Fitting a nanobody to the helical face of a HEAT repeat protein

The chemical problem at this site was to cover a patch of alanine, isoleucine, methionine and leucine while accommodating the glutamates and lysines around it. Burying nonpolar surface is generally favorable, but taking water away from a charge is costly unless it gets a partner. The target was a HEAT repeat domain-containing protein from Cyanophyceae. All structures and binding outcomes here were predicted, and none was measured.

Target sequence: MDKSIKVDSVVGGVLSTGEVGRDIVVNNLAAEEKTTLKEAAAEIKELLDRLSSTYPTTTVEEKANVAAKAIEEIKKKPDSKAKVFKALKAGGKAALIKLTDHPVIDILVSMLESLLKDGK

Starting nanobody: DVQLVESGGGLVQAGGSLRLSCAASGFTSINLYDYWGRQAPGKGREWVSGIIVADGSTAYASSVKGRFTISRDNAKNTLYLQMNNLKPEDTALYYCAKYALSSDTVYHYWGQGTQVTVSS

Structure prediction before any mutation:
Amino acid sequence: MDKSIKVDSVVGGVLSTGEVGRDIVVNNLAAEEKTTLKEAAAEIKELLDRLSSTYPTTTVEEKANVAAKAIEEIKKKPDSKAKVFKALKAGGKAALIKLTDHPVIDILVSMLESLLKDGK
Amino acid sequence: DVQLVESGGGLVQAGGSLRLSCAASGFTSINLYDYWGRQAPGKGREWVSGIIVADGSTAYASSVKGRFTISRDNAKNTLYLQMNNLKPEDTALYYCAKYALSSDTVYHYWGQGTQVTVSS
Repeated sequence: MDKSIKVDSVVGGVLSTGEVGRDIVVNNLAAEEKTTLKEAAAEIKELLDRLSSTYPTTTVEEKANVAAKAIEEIKKKPDSKAKVFKALKAGGKAALIKLTDHPVIDILVSMLESLLKDGK
Repeated sequence: DVQLVESGGGLVQAGGSLRLSCAASGFTSINLYDYWGRQAPGKGREWVSGIIVADGSTAYASSVKGRFTISRDNAKNTLYLQMNNLKPEDTALYYCAKYALSSDTVYHYWGQGTQVTVSS
């Protein structure tokens, strides 16, 4: 995806997104926040893939169990914990869900928000 | 010192209603996910309904969707299950359960259960 939209490509208001990668609005997010979001999603995806290869994830109870295990692993690694919470603070719940694209991600992110609201 | 105590079970005619309560005490942990399960005679445990504490989102087993409603009173740290239009196949020991984080570990707690018997 292109990183930004040039001024002339925005003129007229018809073009919305052919090349949103350079859009000025997206660049108003700090570069660190975008990087943190992508890194957090990749780490969560890898973790959930590994856990779901070992534990079932068909029912809601099974997904909750995997989410609980994922939270433990995230909390045990200070760097991972910091990345995940920083991504959530950047308003990244919807983006984390979309970027991770895993059956467990919705329940995991919701549980992580409980931790974020209570501090650590 | 952590306790989950269910109440509100009993004998009810088919088509009737019951409201189950689950009081939580001794918790100094972060509540992540609360749910109701049930176990009918001669059968394994069945997940019934769950609620994510952070955002209040709920899910239901297909066998109870539209008849049962899960809710939480955060001030009382109490979980509820409103059961309407009860059927004989809803007869079971109903237990509440909780995933909660204490320190760096997610613990899974269960109550002892409350019996629900639905007569034809």

Numbering runs sequentially along each chain and follows no antibody scheme. Each round was built on and compared with the baseline, meaning the best design up to that point.

Round 1 made T105R in CDR3, and predicted affinity was essentially unchanged. Thr105 had only grazed target Glu72, whereas the longer, positive arginine formed a salt bridge with it. Exposed ion pairs compete with water, which may explain the lack of benefit. The starting design remained the baseline.

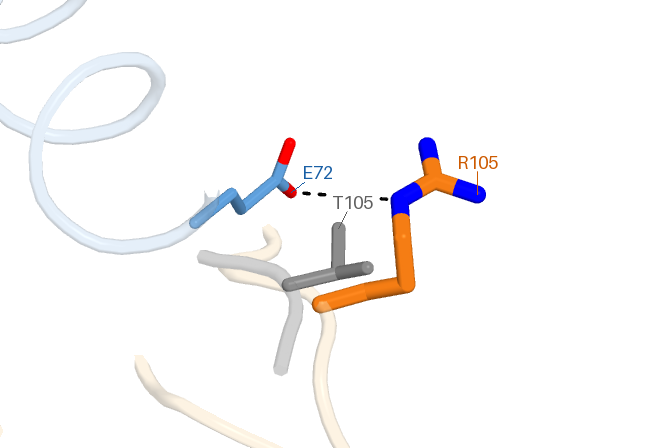
T105R beside target Glu72, with the old binder overlaid on the new pose (old side chain gray, new one orange, target residues blue). Dashes in these pictures mark polar contacts in a single prediction; a bond that most other predictions lack is treated as absent in the text.

Round 2 tried L101Y in CDR3, which came out about level and was not kept. Leu101 had rested against target Lys75 and Leu115. Tyrosine held both and also reached target Ile71, but binder Asp104 lost its salt bridge to Lys75. The gain and loss may have offset each other.

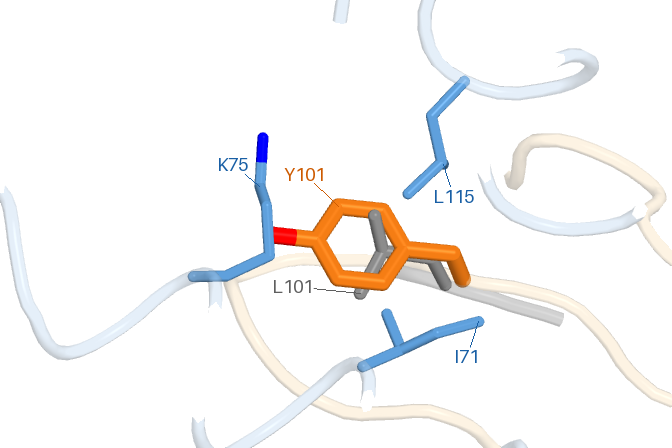
L101Y with target Ile71, Lys75 and Leu115.

In round 3, D104F in CDR3 decreased predicted affinity sharply. Asp104 had lain against target Lys75 and paired with its charge, and with phenylalanine the nanobody could not be placed reliably. Since round 2 had lost that bridge at no net cost, the trouble may have been the bulky nonpolar ring in charged surroundings.

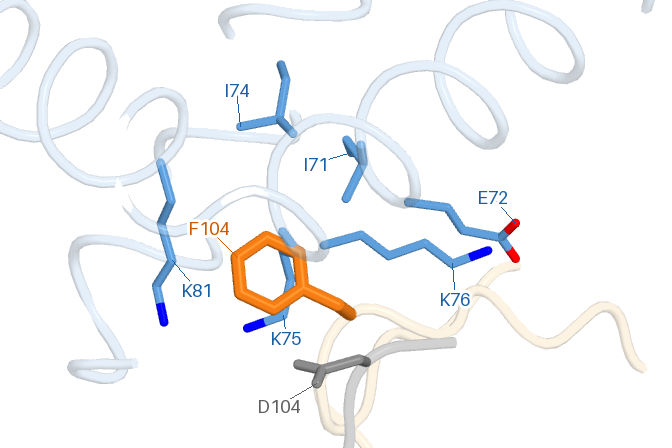
D104F overlaid on the earlier pose, near target Glu72, Lys75 and Lys76.

Round 4 introduced I52F in CDR2, and predicted affinity increased. Ile52 had contacted target Ser110, while phenylalanine extended to target Ile107 as well. The larger ring probably covered nonpolar surface that isoleucine could not reach. I52F entered the baseline.

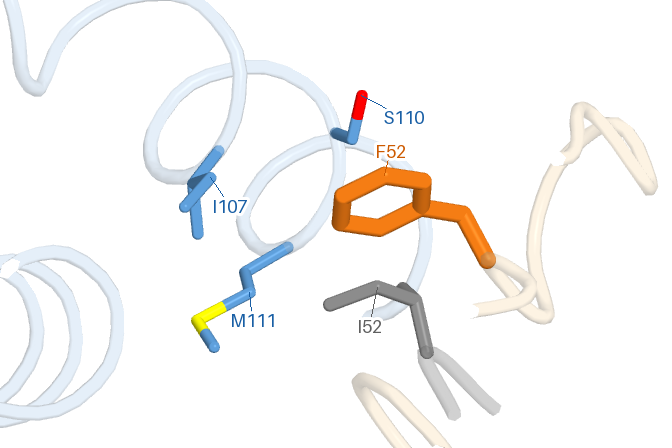
I52F with target Ile107, Ser110 and Met111.

Round 5, Y99Q in CDR3, was far inferior by the score. Tyr99 had spread across target Ala64, Asn65, Ala68 and Met111 and hydrogen bonded to the Asn65 backbone. The variant had no dependable binding mode. Glutamine can hydrogen bond too, but it presumably could not replace a broad ring lying over small alanines.

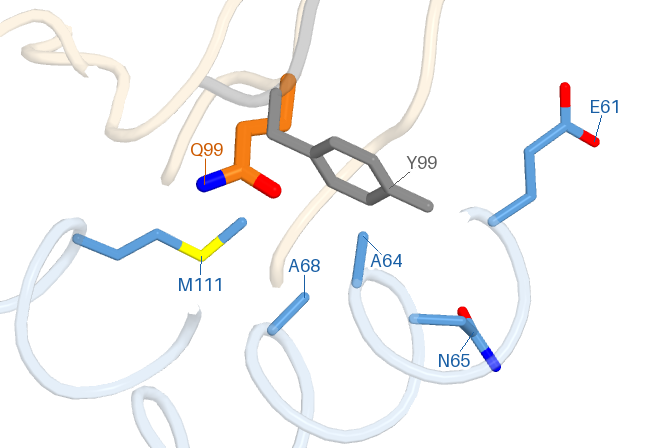
Y99Q overlaid on the earlier pose, with target Ala64, Asn65, Ala68 and Met111.

Round 6, A54G in CDR2, was superior by the score. Glycine gave up alanine's packing against target Glu113 and Ser114 but kept the backbone hydrogen bond to Ser114. Binder Ile30 now touched that serine, binder Asn31 made a backbone hydrogen bond to it, and Phe52 reached target Met111. Binder Asp55 also no longer sat near the like charge of Glu113.

Removing the methyl may have let the loops settle better against the helix. That apparently outweighed losing a salt bridge from binder Arg45 to target Glu61 and the contact of binder Tyr99 with Met111. The baseline now carried I52F and A54G.

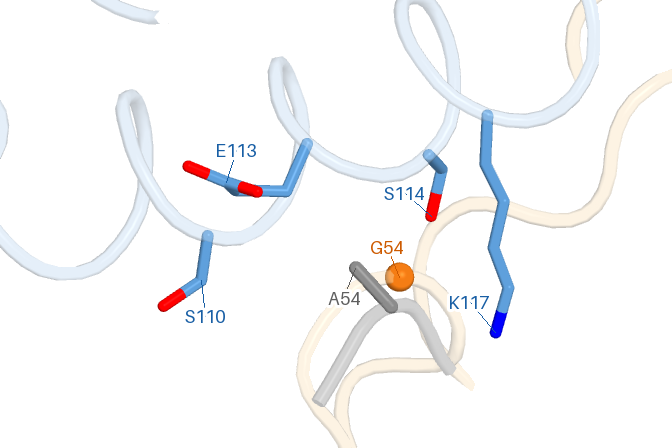
A54G with target Ser110, Glu113, Ser114 and Lys117.

Round 7 combined Y35M in CDR1, F52L and D55F in CDR2, and L101R in CDR3, and predicted affinity decreased greatly. No convincing complex emerged. Tyr35 had only brushed target Glu61, but Asp55 had supplied a salt bridge to target Lys93 and a hydrogen bond to target Ser110, neither possible for a phenylalanine side chain. The set also removed the Phe52 ring and put a positive charge where Leu101 had met target Lys75. No single mutation could be blamed.

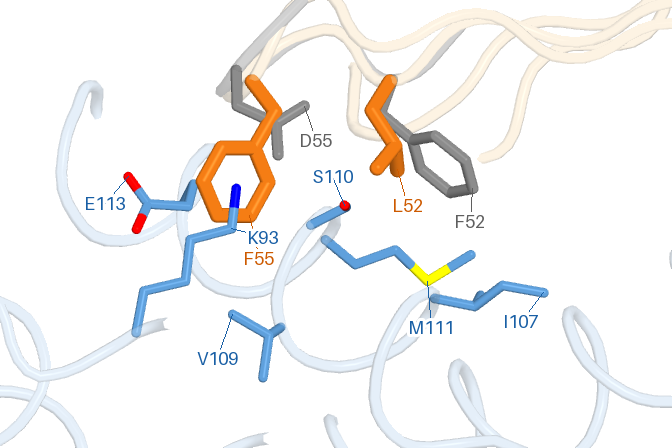
D55F and F52L overlaid on the earlier pose, with target Lys93, Ile107, Ser110 and Met111.

With F52V in round 8, the design was far inferior by the score. Valine retained target Ser110 but lost Ile107 and Met111, and binder Ile30 and Asn31 lost their contacts with target Ser114. Binder Tyr33 picked up Ile107 without rescuing the result. Together with round 4, this suggested that position 52 needed the reach of a large ring.

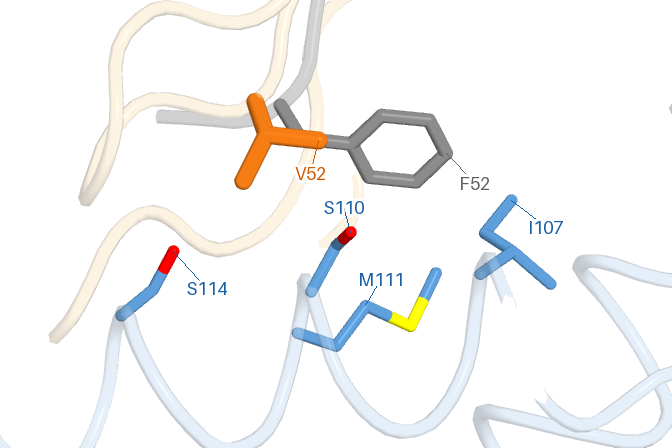
F52V with target Ile107, Ser110, Met111 and Ser114.

Round 9 tested L101N and brought a large decrease in predicted affinity. Asparagine still touched target Leu115, and it replaced leucine's packing against target Lys75 with a hydrogen bond. Binder Asp55 was again close to target Glu113. Since tyrosine had been tolerated, position 101 seemed to need ample nonpolar surface against Leu115 and the lysine's hydrocarbon stem.

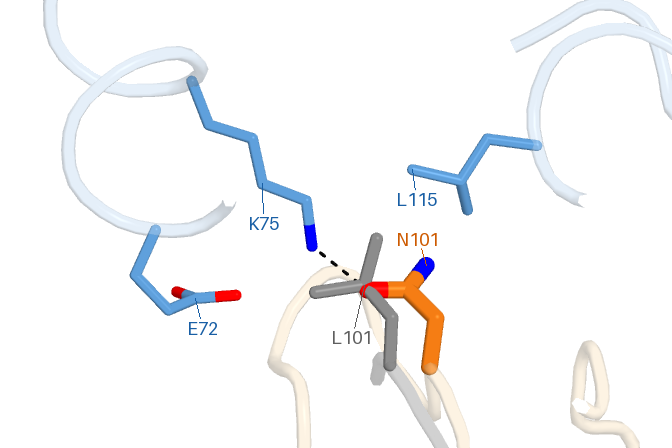
L101N with target Glu72, Lys75 and Leu115.

In round 10, T58P in CDR2 proved inferior by the score. Neither residue made lasting contact with the target, yet binder Ile30 and Asn31 let go of target Ser114, and framework Trp47 lost target Glu61. New contacts, including a backbone hydrogen bond from binder Leu32 to Ser114, did not compensate. Proline's constrained backbone may have altered how neighboring segments sat.

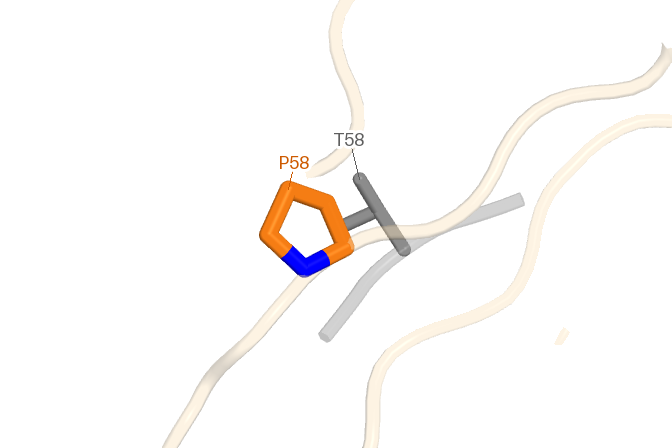
T58P, with no target residue close enough to draw.

Round 11 made L32F in CDR1, and predicted affinity decreased steeply. Leu32 had nestled against target Met111 and Leu115, and the variant had no well-defined placement. Both side chains are hydrophobic, so the likely problem was fitting a larger, rigid ring into leucine's space.

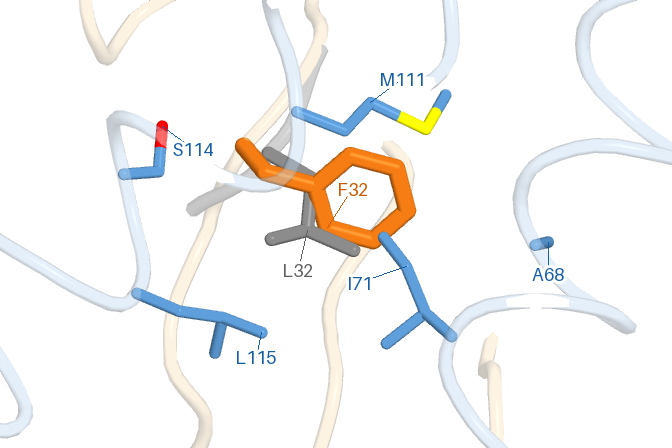
L32F overlaid on the earlier pose, with target Ile71, Met111 and Leu115.

Round 12 combined S57T in CDR2 with L101Y, T105R and H108L in CDR3, and predicted affinity increased. Tyr101 added target Ile71 to the Lys75 and Leu115 contacts, and Arg105 paired with target Glu72. Binder Tyr99 regained target Met111 and its hydrogen bond to the Asn65 backbone, while binder Asp104 lost its salt bridge. Position 57 still only skimmed target Ser110, and position 108 had no stable contact before or after.

L101Y and T105R had each been neutral on the starting design, so the gain could have come from their combination, the newer background or the other two mutations. All four joined the baseline.

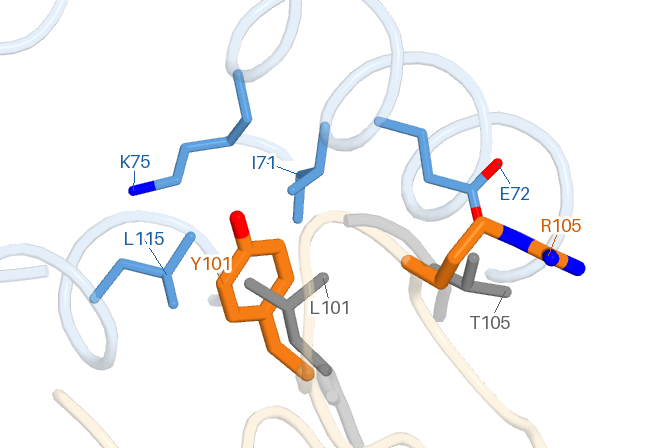
L101Y and T105R with target Ile71, Glu72, Lys75 and Leu115.

Round 13 brought together I30S, G54S, Y99I and V106P, spanning all three CDRs, and was far inferior by the score. No reliable pose was found. Ile30 had covered target Ser114, Leu115, Asp118 and Lys120, a span that serine would struggle to match. Val106 had made a backbone hydrogen bond to target Glu72, which proline, lacking an amide hydrogen, might disrupt. With the Tyr99 ring gone and a side chain back at position 54, the causes could not be separated.

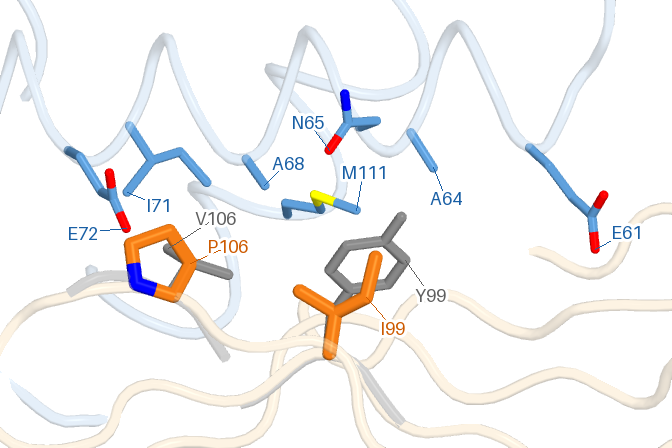
Y99I and V106P overlaid on the earlier pose, with target Asn65, Ala68, Ile71 and Glu72.

In round 14, L32Y caused a large decrease in predicted affinity. Leucine's fit against target Met111 and Leu115 gave way to an uncertain pose. Tyrosine thus repeated the phenylalanine result, supporting the inference that an aromatic ring did not fit here.

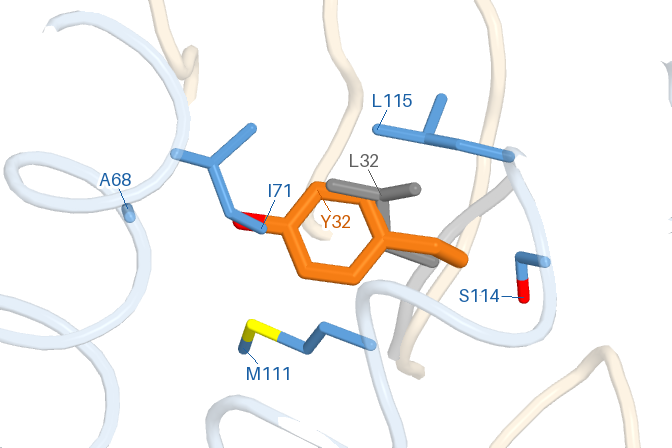
L32Y overlaid on the earlier pose, with target Ile71, Met111 and Leu115.

Round 15 tried L32P in CDR1, G56I in CDR2, and D104S and R105Y in CDR3, a set that was much inferior by the score. The complex was too uncertain to read. Gly56 and Asp104 had made little or no contact, so losing the Leu32 packing and the Arg105 bridge to target Glu72 were more obvious suspects, though neither was isolated.

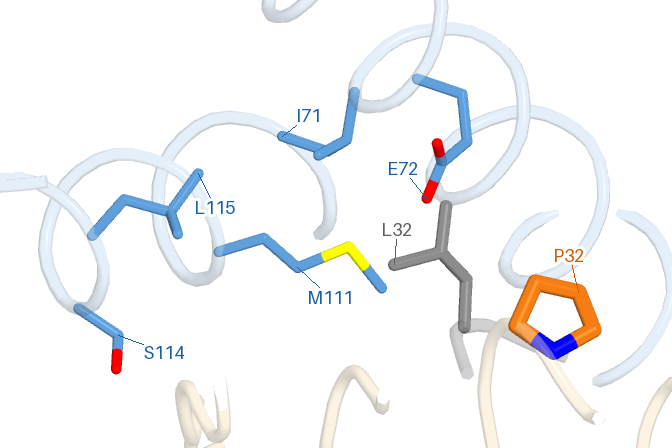
L32P with target Ile71, Met111, Ser114 and Leu115.

S102D in CDR3, round 16, left predicted affinity about the same. The pose shifted, but neither serine nor aspartate engaged the target consistently, so the new charge probably stayed in water. The baseline was retained.

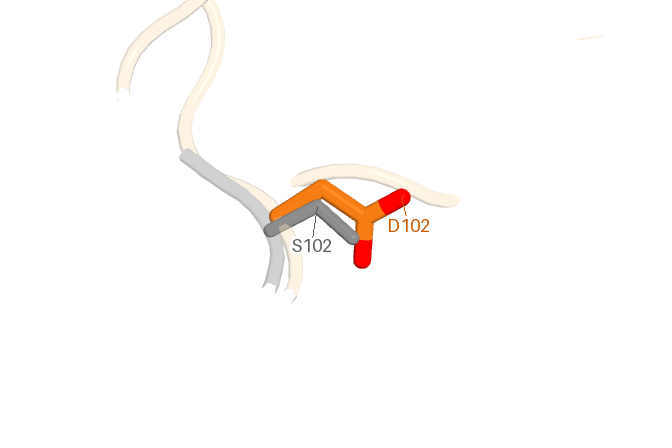
S102D, with no target residue near enough to show.

Round 17 combined L32Y, G54N, T57V and Y101F, and predicted affinity decreased drastically. There was no trustworthy pose. Gly54 had hydrogen bonded to target Ser114, Thr57 had been marginal, and Tyr101 had covered target Ile71, Lys75 and Leu115. Because L32Y alone had already been very damaging, this round said little about the other three mutations.

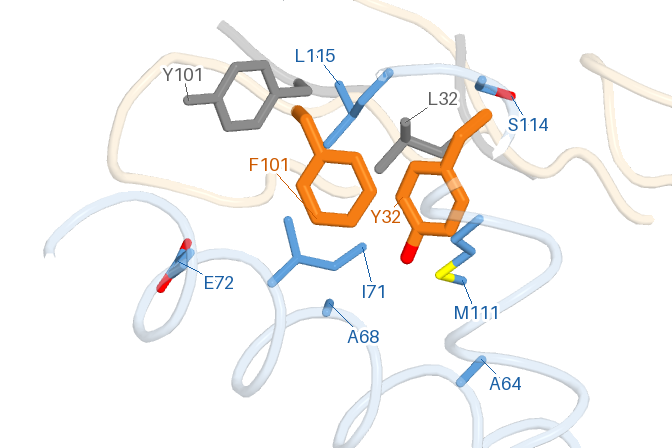
L32Y and Y101F overlaid on the earlier pose, with target Ile71, Met111 and Leu115.

The mutations of round 18, N31H, L32E, F52L and Y99F, gave a design far inferior by the score. Its placement was again unresolved. Glutamate put a charge where Leu32 had met nonpolar target Met111 and Leu115, a plausible penalty. However, the Phe52 ring and Tyr99 hydroxyl were also removed, and Asn31, a backbone partner of target Ser114, was replaced, so the cause remained open.

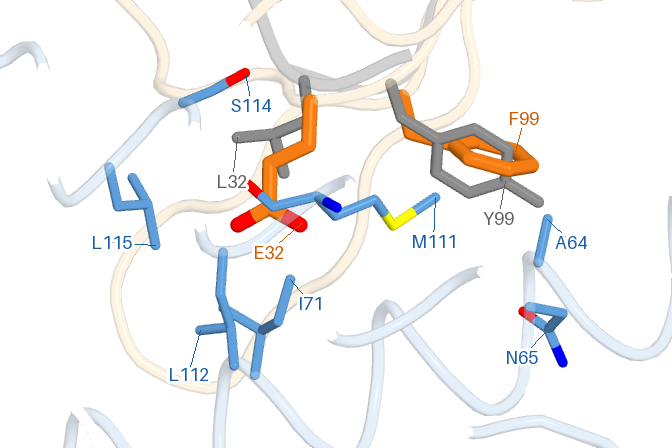
Y99F and L32E overlaid on the earlier pose, with target Ala64, Asn65, Met111 and Leu115.

Round 19 made V106I in CDR3, and predicted affinity decreased. Isoleucine preserved valine's contacts with target Ala68, Ile71 and Glu72, including the backbone hydrogen bond. Binder Tyr101 lost Ile71 and gained a hydrogen bond to target Lys75, while binder Leu32 and Arg45 also gained polar contacts. The extra carbon may have crowded Tyr101, but the contacts did not clearly explain the result.

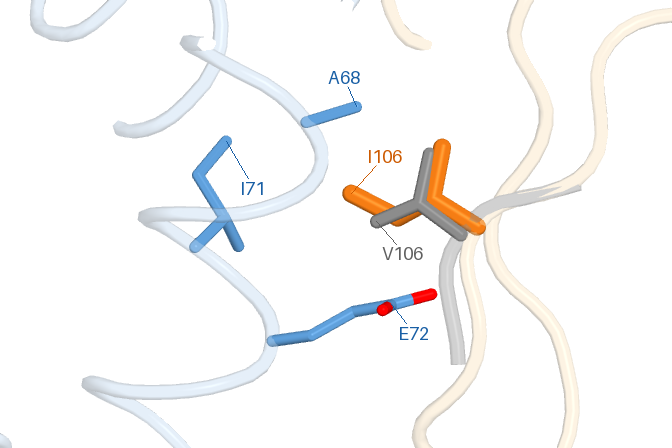
V106I with target Ala68, Ile71 and Glu72.

The best design was the round 12 baseline, carrying I52F, A54G, S57T, L101Y, T105R and H108L. It was far superior to the start by the score, and its interface was predicted with moderate confidence.

Final sequence: DVQLVESGGGLVQAGGSLRLSCAASGFTSINLYDYWGRQAPGKGREWVSGIFVGDGTTAYASSVKGRFTISRDNAKNTLYLQMNNLKPEDTALYYCAKYAYSSDRVYLYWGQGTQVTVSS

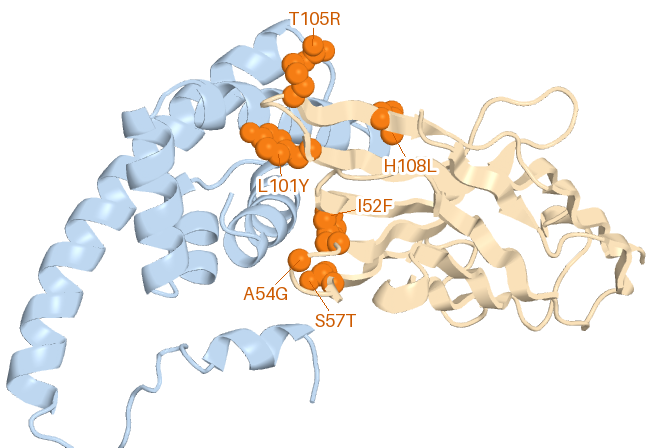
The whole final complex, with the target pale blue, the binder pale orange and side chains that differ from the start as orange spheres.

Overall, the predictions favored closely fitted nonpolar coverage of target Ala64, Ala68, Ile71, Ile107, Met111 and Leu115. On the binder, that meant leucine at 32, phenylalanine at 52, tyrosine at 99, leucine or tyrosine at 101, and valine over isoleucine at 106, with Ile30, Tyr33, Tyr35 and Trp47 extending the footprint. Glycine was preferred to alanine at 54, where its backbone joined that of Asn31 in bonding to target Ser114. At the rim, binder Asp55 and Arg105 paired with target Lys93 and Glu72, although adding the latter bridge alone brought no predicted gain.

The predictions disfavored aromatic rings at binder position 32, phenylalanine at 104, a small side chain at 52, polar amides at 99 or 101, and proline at 58. At the center of this site, they rewarded hydrophobic side chains only when size and shape also suited the position.